Our target is a DUF1579 domain-containing protein from Acidobacteriota: MKIQLIVANMLLAALTVQAGGPKVERSNDAAAFARLKTLVGEWEADTRMGKAHLSYELIAGGTALVEKESTEKMPAMLTVYHLDGQRLLLTHYCMAGNQPRMQARAFNTESGELEFQFLDATNLANPGAGHMQSAKFRFVDNDHLATEWEFYENSQRKMTETAQYTRVR

And our starting binder is a nanobody: EVQLVESGGGLVQPGGSLRLSCAASGRTSIIFVMGWFRQAPGQEREFVALIVIASGYTDYSDSAKGRFTISRDNAKNTVYLQMNSLKPEDTGVYFCAAFPGFMPSAAYWGQGTQVTVSS

Co-folded model of the target and the binder:
Amino acid sequence: MKIQLIVANMLLAALTVQAGGPKVERSNDAAAFARLKTLVGEWEADTRMGKAHLSYELIAGGTALVEKESTEKMPAMLTVYHLDGQRLLLTHYCMAGNQPRMQARAFNTESGELEFQFLDATNLANPGAGHMQSAKFRFVDNDHLATEWEFYENSQRKMTETAQYTRVR
Amino acid sequence: EVQLVESGGGLVQPGGSLRLSCAASGRTSIIFVMGWFRQAPGQEREFVALIVIASGYTDYSDSAKGRFTISRDNAKNTVYLQMNSLKPEDTGVYFCAAFPGFMPSAAYWGQGTQVTVSS
């Protein structure tokens, strides 16, 4: 009886080591990055202020994807995507004056839905300061992309921006 | 919601100066960019100047460069357009705009202020 308790405690220690194994929820991040790389090219969406443009270009020998977003009337913004081991990350260079980083949380290959959620940011004046909190992509087909970006302040959603892009090259 | 209140329009002779003001109120934290647009009779609304609120970066139309200066007072949530060396071609209604986020799909506009440059 006392020996069984000692063996059980040793087995619990071994079980705690086994419980520290990698989680399965990230099995799709490399597939998500491969899907993002198919966006290379030029895209347009109609807005009330004219056309918005996206371009996607591979850099650093194909290890990073650069998204440039612009309109005729607004300064450009960049978003850079890369794999950090098994994690798909983005960094967004925002007109709000800060640089959110986000991590892919879900990629559904059937629906073509990819979701990023906030990790941290540079130039965030305090934890409640306004920043982009999430980015969602739906790969409708090879030539149609839907996007959704959410802006938060003080842990509350203040704005959602959506766009429907069509490939032009 | 965001409200924009413009002031400073009027009648001025060629070569004169005007200073426009635009005060923003309400949900000003979602405003990334503010700017000025103008519309002459029978023409489309055209870009004049913009300012990025967080950084102070500015840009101008070709017709405004060297004559117009956009500035901000973030403590007052106000932007200004100093217009110097005014020409008859500058005549029109000047609109303040506030742009939430990076997409202009939900821009907020002021009511406009008339600027008339004539002898």

Numbering runs sequentially along each chain, with no antibody scheme. Every structure, and every judgment of whether binding rises, falls or holds, is computed rather than measured.

Let's look at the site. The target's strands offer acidic side chains, including E69, E153 and E161, among nonpolar ones such as M132, W149, F151 and M159. Its loops add M49, M74, P75, M95 and A96.

From the binder's CDR1, R27 hydrogen-bonds to the backbone of target K158, S29 bonds to E153, and F32 rests against C94, M95, A96, M132 and F151. CDR2 covers target P75, M95 and A96. From CDR3, F102 lies against target E69, M77, M132, W149 and E161. All mutations are in the binder, each made on the best design so far, which we call the parent sequence.

## Trial 1: S29V and A54V

We score S29V with A54V. The verdict is a predicted loss. In CDR1, valine has no hydroxyl to bond with target E153, and nearby binder R27 also lets go of the target's K158 backbone. In CDR2, V54 touches target A96 just as alanine does. The missing polar contacts are a plausible cause, though the mutations aren't tested separately.

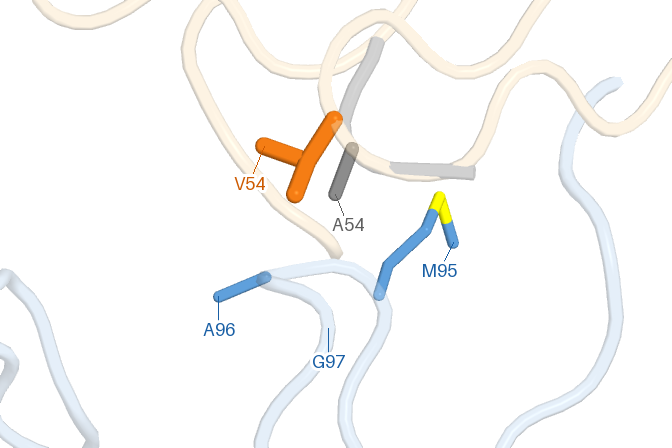
A54V beside target M95, A96 and G97, with the old side chain gray, the new one orange and target residues blue. Throughout, dashed lines are the polar contacts of just the one model drawn; the text counts only contacts that most of the models share.

## Trial 2: R27Y and A54T

With R27Y and A54T in place, modelled engagement is worse than for the parent sequence. Y27 trades arginine's bond to the target's K158 backbone for packing there and a bond to E153. T54 keeps target A96, reaches G97 and bonds to the M95 backbone, while binder F32 loses target M132. Those look like fair exchanges, so the contacts don't readily explain the decline.

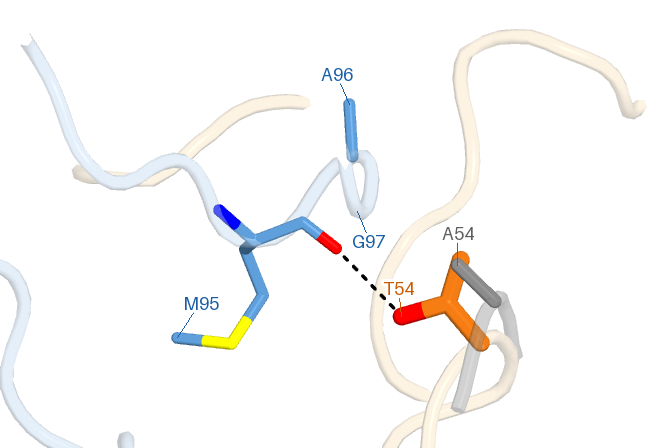
A54T with target M95, A96 and G97.

## Trial 3: F32L and P104W

In the F32L, P104W variant, the predicted interaction is weakened. Of phenylalanine's whole target patch, leucine retains only F151. In CDR3, W104 keeps target T71 and exchanges M49 for T47 and M74, while binder F102 leaves target E69 and W149 for M95. Perhaps the smaller residue leaves a gap while the bulkier one displaces its loop.

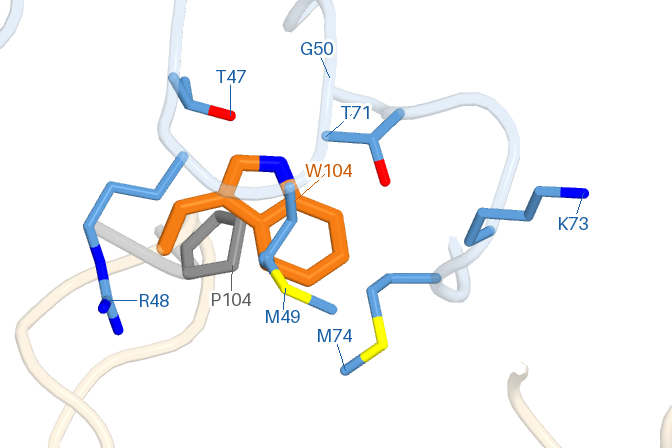
P104W among target residues including T47, M49, T71 and M74.

## Trial 4: S29R and Y57V

Next we score S29R with Y57V, and the verdict is a large predicted loss. No reliable binding geometry emerges, so we can only reason from the parent. There, little S29 bonds to target E153, and Y57 in CDR2 leans on P75. Arginine may be too long despite its complementary charge, and valine may be too short.

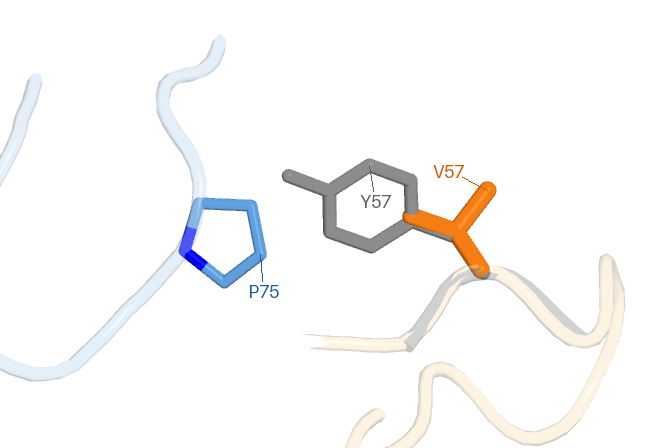
Y57V near target P75, with the variant laid onto the parent's pose.

## Trial 5: F32L, S55T and P104S

With F32L, S55T and P104S in place, the target is predicted to be engaged about as well as by the parent sequence, which we keep. L32 gives up target C94 and M132, and T55 in CDR2 merely grazes G97. S104 trades target M49 and T71 for T47 and a hydrogen bond to E161, which also bonds to the binder's S105 backbone. These CDR3 gains may offset thinner packing in CDR1.

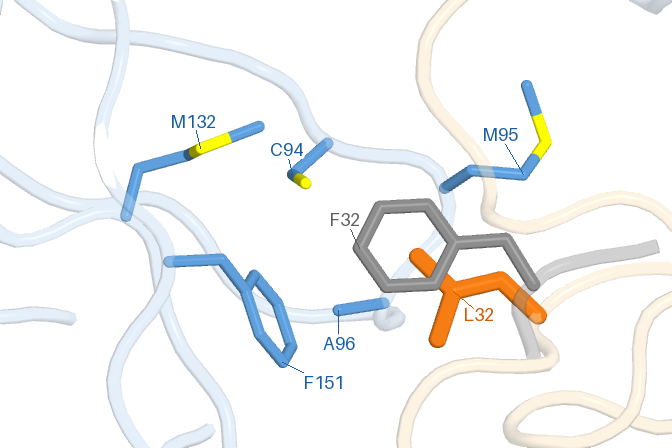
F32L with target C94, M95, A96, M132 and F151.

## Trial 6: R27K, F32Y and L50M

In the R27K, F32Y, L50M variant, the computed interaction is greatly weakened. All three look conservative, yet the binder can't be placed with confidence. Each alters a working contact: R27 with target K158, L50 with P75, and F32 with the nonpolar patch. Burying a hydroxyl in that patch could be costly, but we can't single it out.

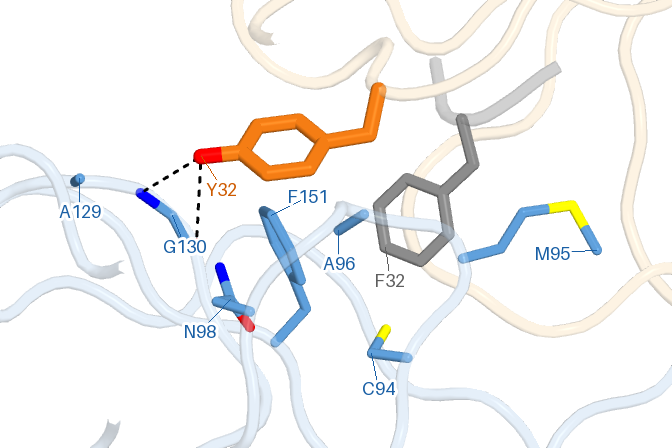
F32Y among target residues including C94, M95, A96 and F151.

## Trial 7: R27E and G101K

Scoring R27E with G101K returns a large predicted loss, with no trustworthy structure to inspect. Glutamate can't donate a hydrogen bond as arginine can, which may matter at the target's K158 backbone. In the parent's CDR3, G101 just brushes target M74, M159 and E161, and a lysine there may crowd the interface or reshape the loop.

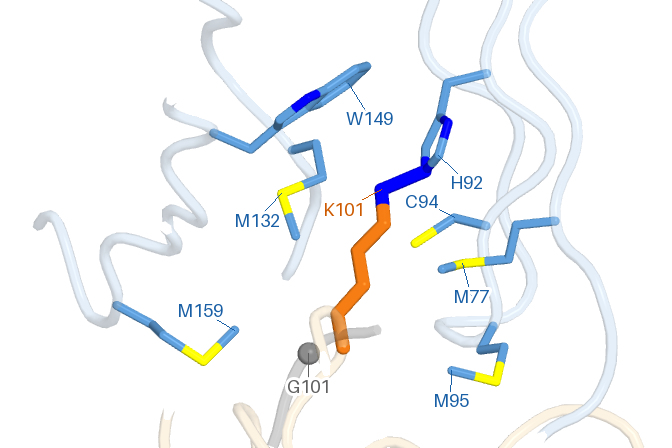
G101K among target residues including M77, H92, M132 and W149.

## Trial 8: S29K and P100K

With S29K and P100K in place, predicted engagement is far worse than the parent's. We replace the serine that bonds to target E153 and the proline that rests on M159, and the new arrangement is too uncertain to read. Apparently, nearby glutamates aren't enough to make lysines welcome.

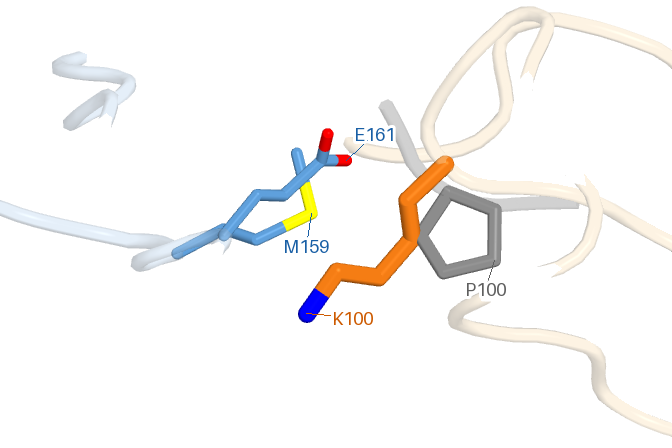
P100K near target M159 and E161, with the variant laid onto the parent's pose.

## Trial 9: R27Y, F32I and P100I

In the R27Y, F32I, P100I variant, the modelled interaction is much weaker. I100 preserves proline's contact with target M159, but Y27 finds no lasting partner and I32 misses C94 and M132. Binder V33 and V52 also come off target M95, suggesting that packing loosens around that whole target loop.

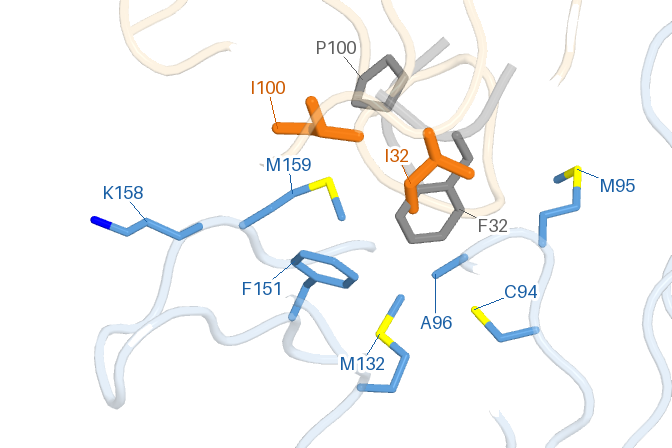
F32I and P100I with target residues including M95, M132, F151 and M159.

## Trial 10: G101D and P104F

We score G101D with P104F and get a predicted loss. D101 presses against target M159 and E161, putting like charges close together, while F104 keeps M49 and swaps T71 for K73 and M74. The binder shifts, and its R27 and S29 lose their hydrogen bonds. Repulsion from target E161 probably contributes, although the added ring could too.

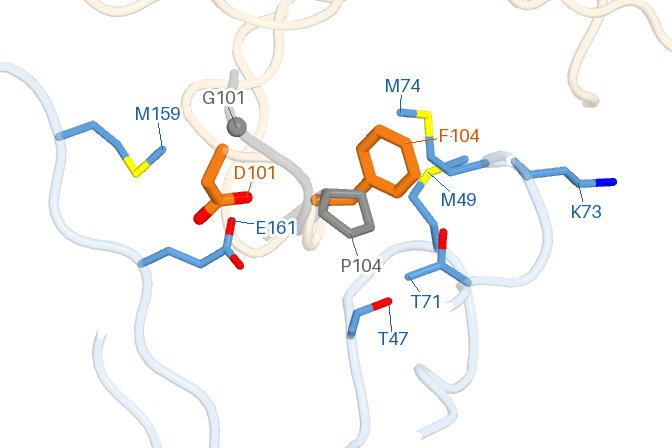
P104F and G101D with target residues including M49, K73, M74, M159 and E161.

## Trial 11: P100G, F102Y and S105L

With P100G, F102Y and S105L in place, the target is predicted to be engaged better, and this becomes our parent sequence. Y102 keeps an aromatic ring against target E69 and W149, trades M77 and M132 for H92, and adds hydrogen bonds to E67 and E69. A hydroxyl suits those carboxylates.

Where serine only skims target R48, L105 lies against T47 and E161, and the backbones of binder 102 and 105 both bond to E161. G100 gives up most of proline's contact with target M159, but its flexibility may help the loop settle, as binder M103 now reaches target L54, S70 and T71. The credit belongs to the set.

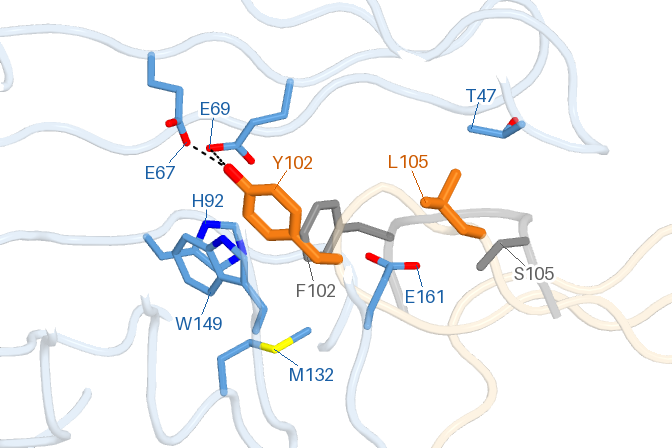
F102Y and S105L with target residues including T47, E67, E69, H92 and E161.

## Trial 12: S29H, A54T and G101N

In the S29H, A54T, G101N variant, the predicted interaction is sharply weakened, and no dependable complex results. In the parent, all three are small residues facing the target: S29 at E153, A54 at A96, and G101 lightly against M77, M132, M159 and E161. There may be too little room to enlarge them together.

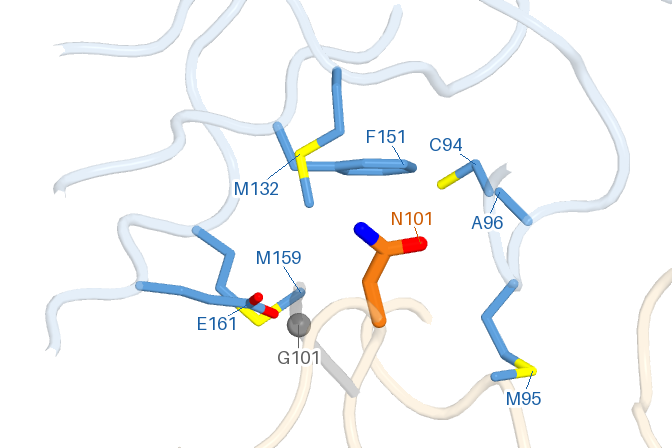
G101N among target residues including M95, M132, M159 and E161.

## Trial 13: P104M and L105F

Now we score P104M with L105F. The verdict is a predicted gain, and both carry forward. M104 meets target M74 and M95, as proline does in the parent. F105 keeps leucine's contacts, including the backbone bond to target E161, and extends to A52 and A163, though binder M103 loses target S70. Either the broader ring or a pliable methionine among methionines could be helping.

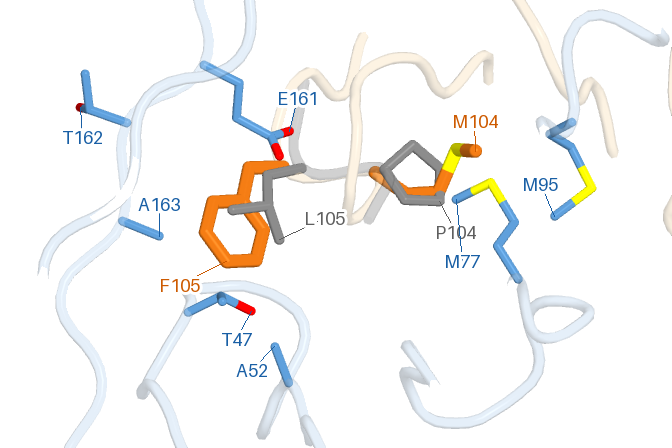
L105F and P104M with target residues including T47, A52, M95, E161 and A163.

## Trial 14: S29H and F105I

With S29H and F105I in place, computed engagement falls far below the parent's. H29 leans on target K158 instead of bonding to E153. I105 still touches target T47 and E161, but loses A52, A163 and the backbone bond, and binder F99 leaves target M49. Isoleucine branches close to the main chain, which might disturb that bond, though either mutation could drive the drop.

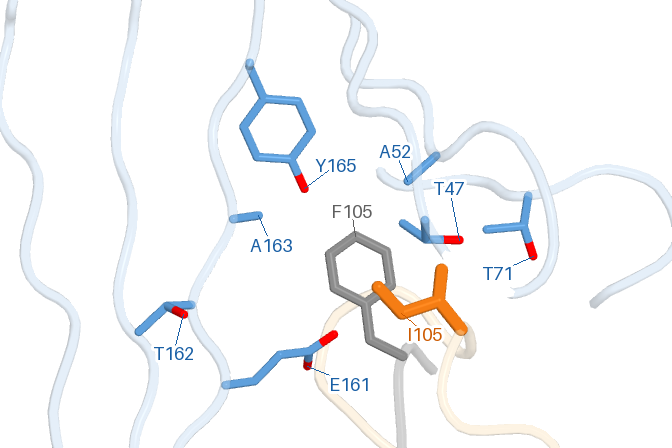
F105I with target residues including T47, A52, E161 and A163.

## Trial 15: F32L and G100P

In the F32L, G100P variant, the interaction is expected to be much weaker. L32 holds only target M95 and A96, losing C94, M132 and F151. The restored proline regains target M159, but binder Y102 loses its bond to target E69 while picking up M77, and binder M103 leaves target A52 and L54. A stiffer CDR3 may be compounding poorer CDR1 packing.

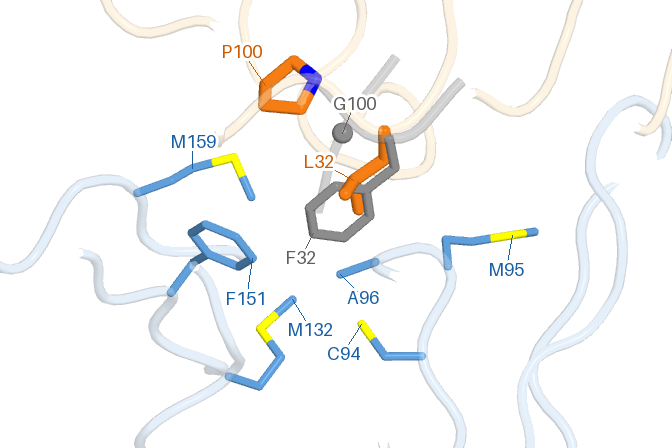
F32L and G100P with target C94, M95, A96, M132, F151 and M159.

## Trial 16: F99R and F105L

Scoring F99R with F105L gives a predicted gain, and we keep both. In CDR3, R99 lies against target M49 and M74 as phenylalanine does, with no salt bridge evident. L105 gives up target A52 and A163 but retains T47 and the backbone bond to E161. Binder S29 adds packing against target E153, and binder M103 regains target S70. These modest changes don't clearly explain the improvement.

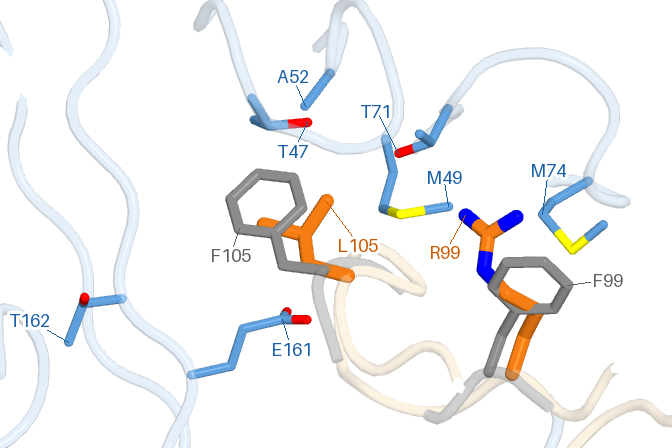
F105L and F99R with target residues including T47, M49, M74 and E161.

## What this target asks of a binder

Our best design, predicted to bind far better than the start, carries F99R, P100G, F102Y, P104M and S105L: EVQLVESGGGLVQPGGSLRLSCAASGRTSIIFVMGWFRQAPGQEREFVALIVIASGYTDYSDSAKGRFTISRDNAKNTVYLQMNSLKPEDTGVYFCAARGGYMMLAAYWGQGTQVTVSS

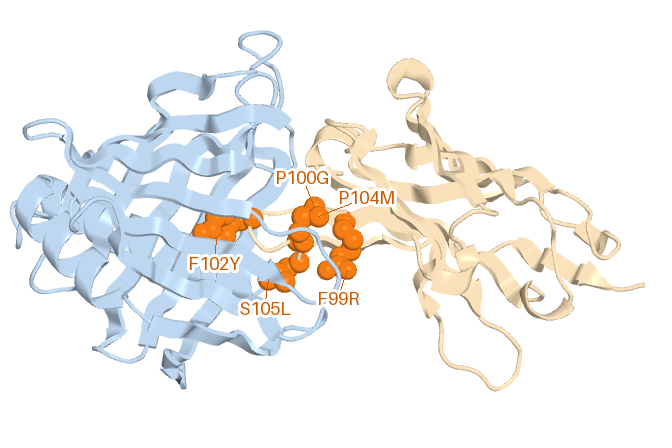
The whole final complex, with the target pale blue, the binder pale orange and side chains that differ from the start as orange spheres.

Because mutations always come in groups here, preferences at single positions are inferences. In CDR1, the predictions favor what we begin with: R27 for the target's K158 backbone, a small hydroxyl at 29 for E153, and phenylalanine at 32 to span the patch around M95 and F151. CDR2 keeps its nonpolar cover over target P75, M95 and A96.

In CDR3, they favor glycines at 100 and 101, tyrosine at 102 for target E67 and E69, and flexible nonpolar methionines at 103 and 104. Arginine is accommodated at 99, against target M49 and M74. Position 105 takes leucine or phenylalanine, both of which cover target T47 and preserve the backbone bond to E161.

The predictions disfavor combinations that replace binder R27 or S29, give 101 a side chain, or put isoleucine at 105, and those replacing F32 at best break even. Above all, they favor well-placed hydrogen bonds to the target's glutamates, surrounded by close nonpolar packing.